The difficulty with this site is that it is greasy and charged at once. The target, a thioredoxin-like fold domain from a candidate-phylum bacterium, presents Trp11, Val38, Met47 and Ile55 as apolar surface, with Lys41, Asp45 and Asp48 close by and loop backbone at Ser39 and Val52 open to hydrogen bonding. A binder has to cover the first group without mishandling the rest.

The starting point was a 68-residue helical minibinder that laid its second helix across the site. Every structure here, and every statement about better or worse binding, comes from a prediction model; nothing was measured at the bench.

Target sequence: MKKVILLFGNWSKESQEVKEFWLKMKKTKKFDLKIFDVSTKEGADLMDRYEVSVIPVTIIDGEIKFIGIPDIKTVEEIFDEEG

Starting design: SREEKARLAIELAQSADEEYSDEIAVILLRYLYRDDPSEEEIREPFDRVAAFFENNPEALEALRELRQ

Here is the predicted structure of the unmutated complex.
């Protein structure tokens, strides 16, 4: 099962758009989704751990996969591996 | 508190050009939540941010207060 972490900023419109995208995906796909606001300790620690300096960022299975708005084709490829 | 400093950092970043505001916020937030930063880990991020505000003494004072 994929583990998706979103690092976002609550003040950022692009971050909110990406958050809505992943919440919608959760309605139709089975994966673990955790969303962290980088203005919190937990979010800031994750930013430091993954050495990211931009928001929003999507981390899948421990690897940075998207910066900014996710590419839909790439998302479909990642979640289409169950055959 | 760290949460209050985080909010002030975001407000300070939003006073910069819109193009750079998220970058400034991220730089400050990563630093503000570190528990034991080295001298270089303190100086470098604040110098980077200060450059965005070189002609804005109120912003520089706010930045200095965040650094302590």
């Amino acid at each position: 099962m994929k583990k998706v972490i979103l690092l976002f900023g609550n003040w950022s419109k692009e971050s909110q758009e990406v958050k809505e995208f992943w919440l919608k995906m959760k309605k139709t796909k089975k994966f673990d989704l955790k969303i962290f606001d980088v203005s919190t300790k937990e979010g800031a620690d994750l930013m430091d751990r993954y050495e990211v300096s931009v928001i929003p960022v999507t981390i899948i299975d421990g690897e940075i996969k998207f910066i900014g708005i996710p590419d839909i084709k790439t998302v479909e490829e990642i979640f289409d591996e169950e055959g | 508190s760290r949460e209050e400093k985080a909010r002030l950092a975001i407000e300070l970043a939003q006073s910069a050009d819109e193009e750079y505001s998220d970058e400034i916020a991220v730089i400050l937030l990563r630093y503000l939540y570190r528990d034991d930063p080295s001298e270089e880990e303190i100086r470098e991020p604040f110098d980077r941010v200060a450059a965005f505000f070189e002609n804005n003494p109120e912003a520089l004072e706010a930045l200095r207060e965040l650094r302590q």

### Variant 1: phenylalanine in place of Val26, isoleucine in place of Arg30

This binder was predicted to be much looser than the working design, which stayed as it was. Both positions are on helix 2. Val26 had packed against the target's Met47, Ser53 and Ile55, while Arg30 paired with Asp48 and hydrogen-bonded to the backbone of Val52. The model could not place the variant with confidence, so its new contacts are unknown. Phenylalanine may simply be too bulky for the space valine filled, though the two mutations were not separated.

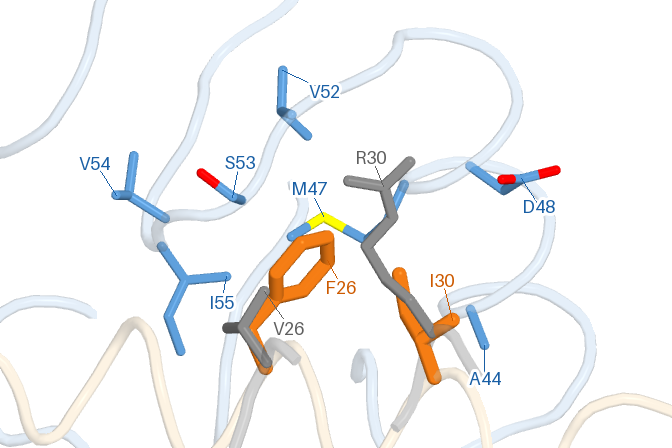
Phenylalanine in place of Val26 and isoleucine in place of Arg30 (old side chains gray, new ones orange), with target residues including Met47, Asp48, Val52 and Ile55 in blue. Only one of the repeated predictions is pictured each time, with dashes for its possible hydrogen bonds; the discussion ignores those that don't recur across predictions.

### Variant 2: phenylalanine in place of Leu29, glutamine in place of Tyr33

For engagement of the target, the predicted effect was unfavorable, and neither mutation was kept. Leu29 had covered Trp11, Val38 and Ser39. Tyr33, a turn further along helix 2, lay over Ser39, Thr40, Lys41 and Ala44, and its side chain hydrogen-bonded to the backbone of Ser39. The variant's pose was again uncertain. Glutamine is polar but has no aromatic ring, which probably cost coverage there.

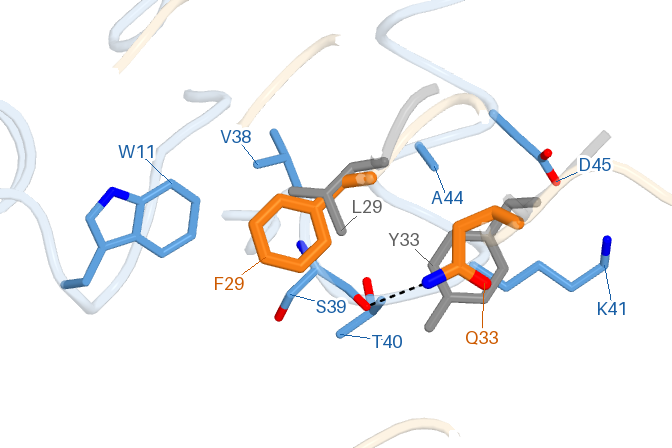
Glutamine in place of Tyr33 and phenylalanine in place of Leu29, near target residues including Trp11, Val38, Ser39 and Lys41.

### Variant 3: valine in place of Ile10, proline in place of Ala51

Set against the working design, this variant was predicted to be the stronger binder, and both mutations were carried forward. Val10, on helix 1, still packed on the target's Trp11, and the binder's Gln14 now reached that tryptophan too. The salt bridge from the binder's Asp35 to Lys41 disappeared. Residue 51 had no steady contact before or after. The smaller valine may have made room for Gln14, but proline could equally have contributed to the gain.

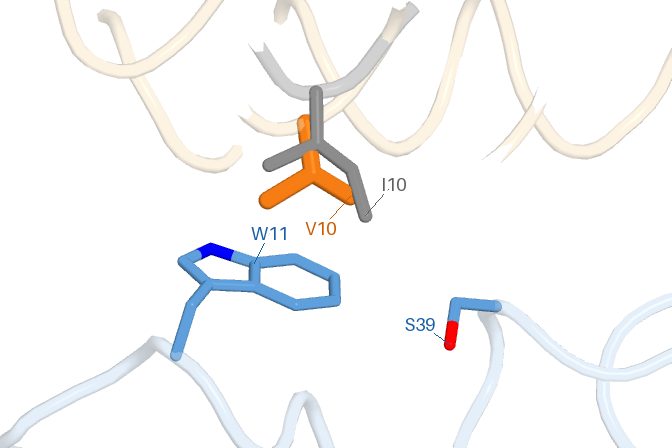
Valine in place of Ile10, with the target's Trp11 and Ser39.

### Variant 4: methionine in place of Arg30, threonine in place of Ser38

Predicted binding was essentially unaltered, so the working design was retained. Arg30 gave up its salt bridge with Asp48 and its hydrogen bond to the Val52 backbone, while Met30 packed on Met47 and Asp48. The Asp35 to Lys41 salt bridge returned, and residue 38 touched nothing steadily in either version. Methionine's long apolar chain plausibly offset the lost polar contacts.

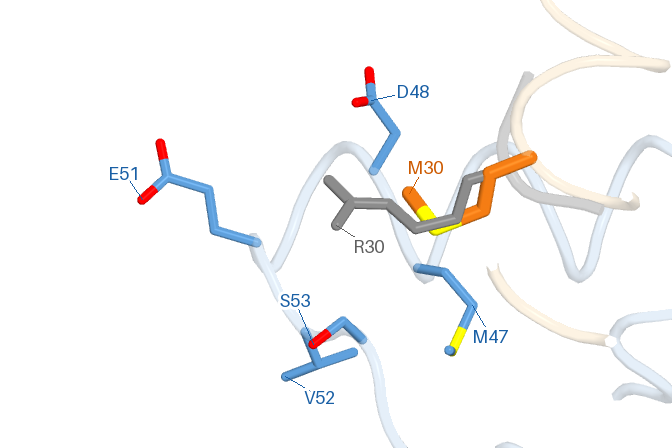
Methionine in place of Arg30, near the target's Met47, Asp48 and Val52.

### Variant 5: isoleucine in place of Val10, phenylalanine in place of Tyr33

The predicted outcome for target engagement was a loss, and both mutations were dropped. Ile10 still packed on Trp11, but Gln14 no longer did. Phe33 covered the same four target residues as tyrosine and hydrogen-bonded to Lys41 through its own backbone, yet the side-chain bond to the Ser39 backbone was gone. Asp35 regained its salt bridge with Lys41. Phenylalanine lacks tyrosine's hydroxyl, a likely part of the cost, though the change at position 10 may share it.

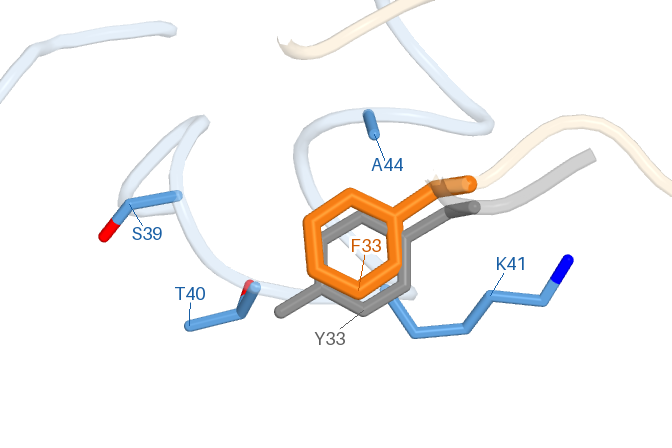
Phenylalanine in place of Tyr33, near the target's Ser39, Thr40, Lys41 and Ala44.

### Variant 6: serine in place of Asp22, lysine in place of Arg30

The model expected this binder to be far looser than the working design, and it was set aside. Asp22, near the start of helix 2, had hydrogen-bonded to the target's Trp11 and Ser12 and packed on Ile55. Arg30 still had its bonds to Asp48 and the Val52 backbone. No reliable pose emerged for the variant. Lysine keeps arginine's positive charge, whereas serine is shorter than aspartate and uncharged, so position 22 is the likelier culprit, but that is unproven.

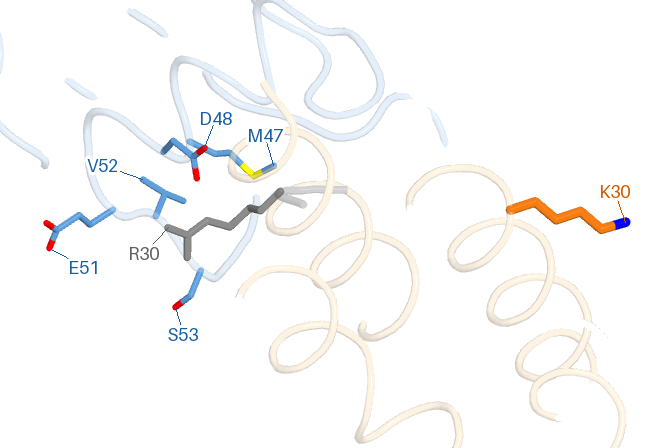
Lysine in place of Arg30, laid onto the earlier design's pose, near the target's Met47, Asp48 and Val52.

### Variant 7: phenylalanine in place of Tyr20, alanine in place of Pro51

Against this target the pair was predicted to be unfavorable, so Tyr20 and Pro51 stayed. Neither position made a steady contact before or after, and the interface offers no explanation. An effect on the binder's own fold is possible. The second mutation also undid the proline adopted earlier, but the pairing leaves its share unknown.

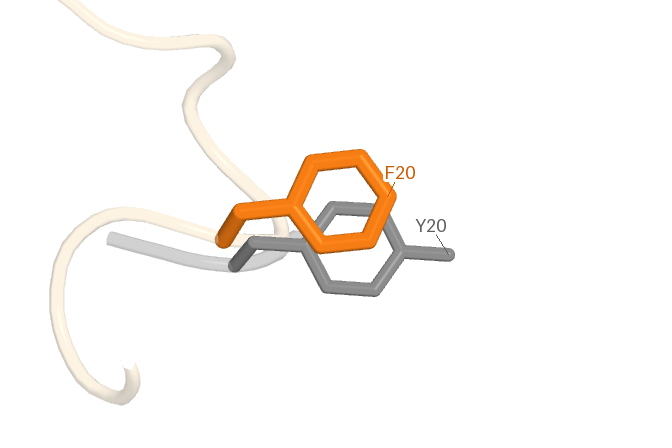
Phenylalanine in place of Tyr20, with no target residue close enough to be drawn.

### Variant 8: phenylalanine in place of Val10, histidine in place of Asp22, glutamine in place of Arg30

Next to the working design, this was predicted to be a much weaker binder, and nothing was kept. Three contact positions changed together: Val10 on Trp11, Asp22 on Trp11, Ser12 and Ile55, and Arg30 on Met47, Asp48 and the Val52 backbone. The resulting pose could not be trusted. Histidine does not carry aspartate's negative charge, which may have hurt, but three simultaneous changes prevent any firm assignment.

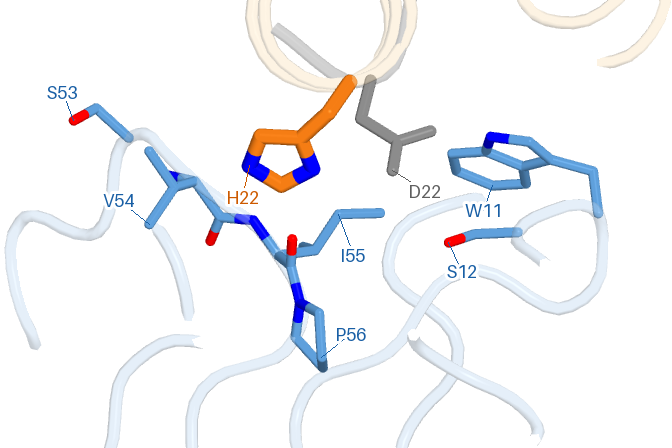
Histidine in place of Asp22, laid onto the earlier design's pose, near target residues including Trp11, Ser12 and Ile55.

### Variant 9: valine in place of Leu29, histidine in place of Tyr33

Predicted binding was reduced, and the working design held. His33 kept tyrosine's contacts, including the side-chain bond to the Ser39 backbone, and added a backbone hydrogen bond to Lys41. Val29, however, touched only Ser39, where Leu29 had also covered Trp11 and Val38. The shorter side chain probably left apolar surface uncovered, although histidine's part cannot be excluded.

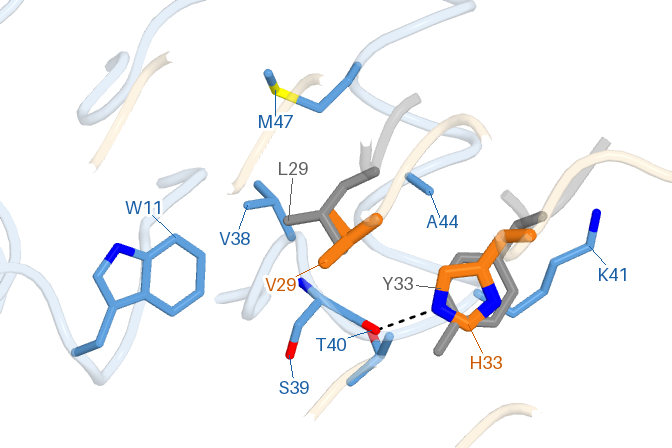
Histidine in place of Tyr33 and valine in place of Leu29, near target residues including Trp11, Val38, Ser39 and Lys41.

### Variant 10: leucine in place of Gln14, lysine in place of Val26

The predicted outcome was a large loss for target engagement, and neither mutation survived. Gln14 had rested on Trp11, and Val26 on Met47, Ser53 and Ile55. The variant had no dependable pose. Lysine would bring a positive charge to a largely apolar patch, a plausible reason for the drop, with leucine's effect unresolved.

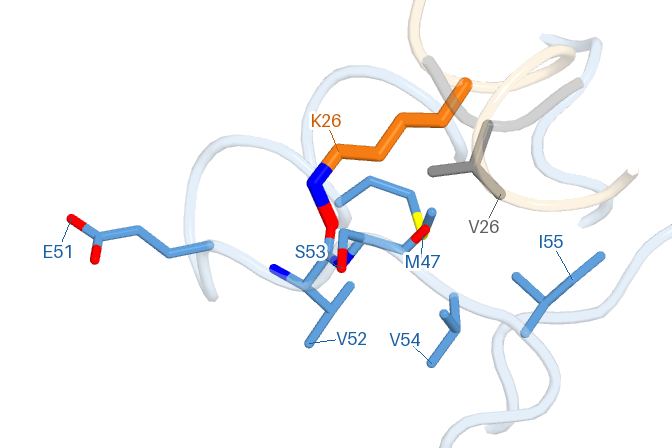
Lysine in place of Val26, near target residues including Met47, Ser53 and Ile55.

### Variant 11: proline in place of Glu18, methionine in place of Arg30

This binder was predicted to be tighter than the working design, and both mutations were carried forward. Met30 again exchanged arginine's polar bonds for packing on Met47 and Asp48. Residue 18, near the start of helix 2, had no steady contact in either version. The same methionine had looked neutral alongside threonine at position 38, so proline may have supplied the gain, perhaps by suiting the helix start.

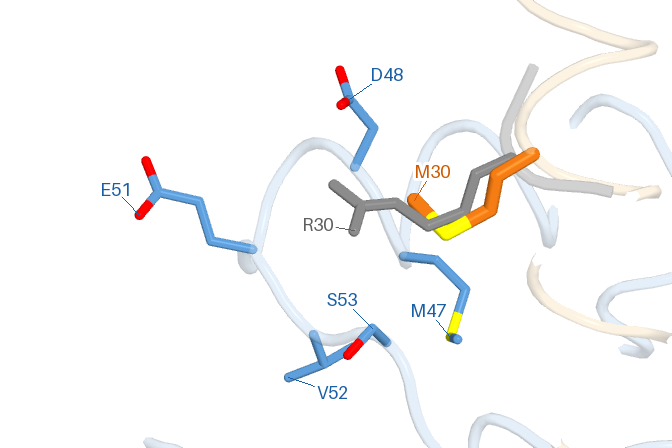
Methionine in place of Arg30, near the target's Met47, Asp48 and Val52.

### Variant 12: arginine in place of Ser21, glutamate in place of Asp47, leucine in place of Ala62

The trio was predicted to be strongly unfavorable for binding, and all three were rejected. None of the original residues had a steady target contact, and the variant's pose was unreliable. The contacts therefore do not explain the fall, nor do they single out one mutation.

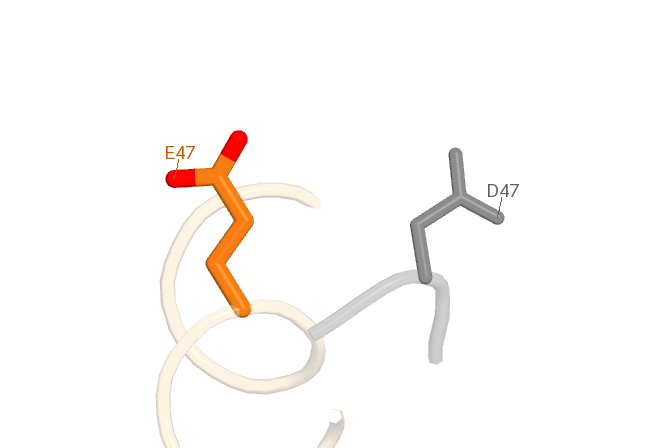
Glutamate in place of Asp47, laid onto the earlier design's pose, with no target residue close enough to be drawn.

### Variant 13: arginine in place of Ser21, alanine in place of Pro45, leucine in place of Ala62

Compared with the working design, this variant was again predicted to be a far weaker binder, and it was discarded. The three positions stayed clear of the target, and the only recorded change was Gln14 losing Trp11. That seems too small for so large a drop. Leucine at 62, on helix 4, was common to this variant and the previous one, but so was arginine at 21.

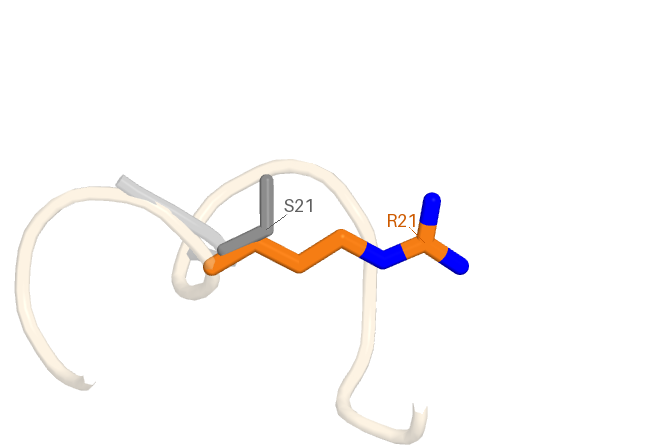
Arginine in place of Ser21, with no target residue close enough to be drawn.

### Variant 14: tryptophan in place of Asp22, isoleucine in place of Ala25, lysine in place of Arg34

Predicted binding was greatly reduced, and the working design remained. Asp22 had bonded to Trp11 and Ser12, Ala25 had packed on Trp11, and Arg34 made only marginal contact with Asp48. No trustworthy pose replaced them. Two much larger side chains on the face meeting Trp11 probably crowded it, though their effects were not separated.

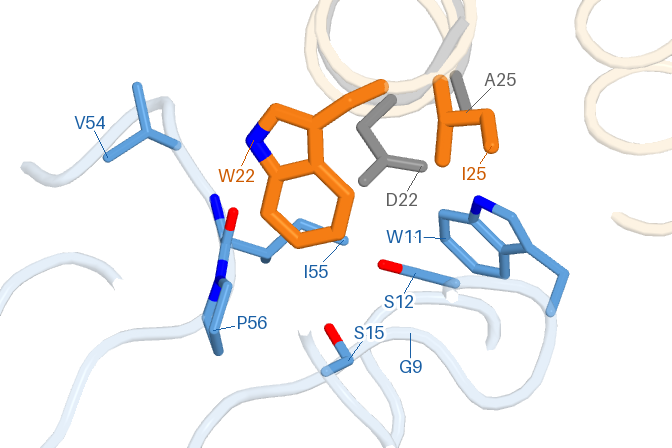
Tryptophan in place of Asp22 and isoleucine in place of Ala25, laid onto the earlier design's pose, near target residues including Trp11, Ser12 and Ile55.

### Variant 15: arginine in place of Ser21, isoleucine in place of Tyr31, isoleucine in place of Leu32

For engagement of the target, the predicted outcome was an improvement, and all three mutations were adopted. None of them made a steady contact, and Gln14 lost its packing on Trp11, so the interface does not account for the gain. It does show that arginine at 21 can be tolerated, and that the Gln14 contact is dispensable.

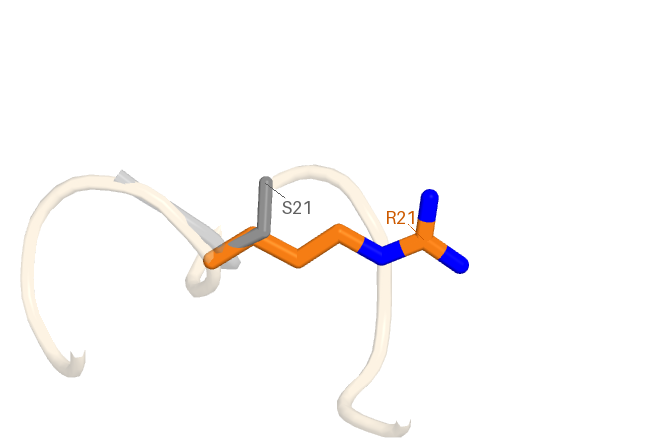
Arginine in place of Ser21, with no target residue close enough to be drawn.

### Variant 16: methionine in place of Gln14, phenylalanine in place of Ala25, aspartate in place of Tyr33

The model put this binder well behind the working design, as much the looser of the two, and none of its mutations was kept. Gln14 had only grazed Trp11, but Ala25 packed on it, and Tyr33 covered Ser39, Thr40, Lys41 and Ala44. The new pose was not reliable. Aspartate could attract Lys41 but has no ring to cover its neighbors, a likely contributor among three changes.

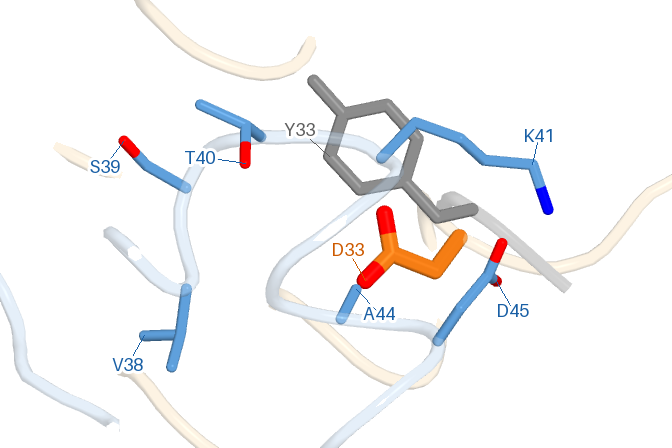
Aspartate in place of Tyr33, laid onto the earlier design's pose, near target residues including Ser39, Thr40, Lys41 and Ala44.

### The final design

The best design overall was the one reached at variant 15, predicted to bind far better than the start. It carried valine at 10, proline at 18 and 51, arginine at 21, methionine at 30, and isoleucine at 31 and 32.

Final design: SREEKARLAVELAQSADPEYRDEIAVILLMIIYRDDPSEEEIREPFDRVAPFFENNPEALEALRELRQ

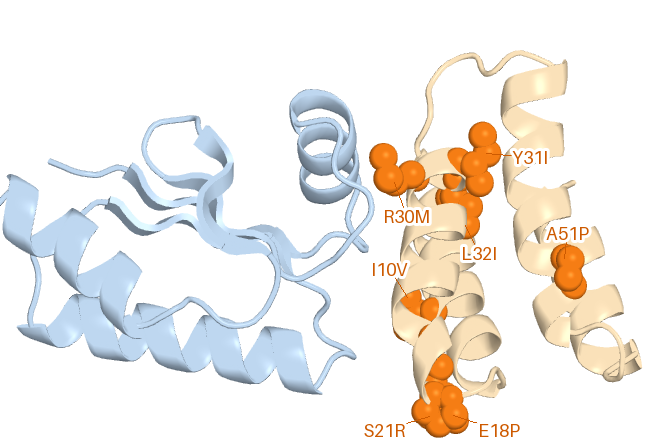
The whole final complex, with the target pale blue, the binder pale orange, and the side chains that differ from the start shown as orange spheres.

### What this target wants from a binder

The predictions favored a helix 2 that presents a small, mostly apolar face with a few well-placed polar groups. At 25 and 26, alanine and valine fitted against Trp11 and the Met47 to Ile55 patch; every variant with a larger or charged residue there fared much worse, always with other changes alongside. Leucine at 29 was favored for spanning Trp11 and Val38, with both valine and phenylalanine appearing in weaker variants.

Position 33 called for tyrosine, which combines an aromatic ring with a side-chain bond to the Ser39 backbone. Phenylalanine, histidine, glutamine and aspartate all came out behind, though never tested alone. Aspartate at 22 looked valuable for its bonds to Trp11 and Ser12, and all three replacements coincided with large predicted losses. Position 30 was more forgiving: methionine served at least as well as arginine, so the salt bridge to Asp48 was not essential there. At 10, a modest apolar residue such as valine suited Trp11.

In the final model, Arg34 paired with Asp48 and Asp35 with Lys41, which makes opposite charges at the rim sensible; the Asp35 bridge came and went without tracking the outcome. Arg2 sat near Lys41 with like charge, an untested spot for improvement.

Best avoided are bulk against Trp11, charge in the apolar patch, and casual changes away from the interface. Several of those shifted the predictions strongly in either direction, for reasons the contacts do not reveal.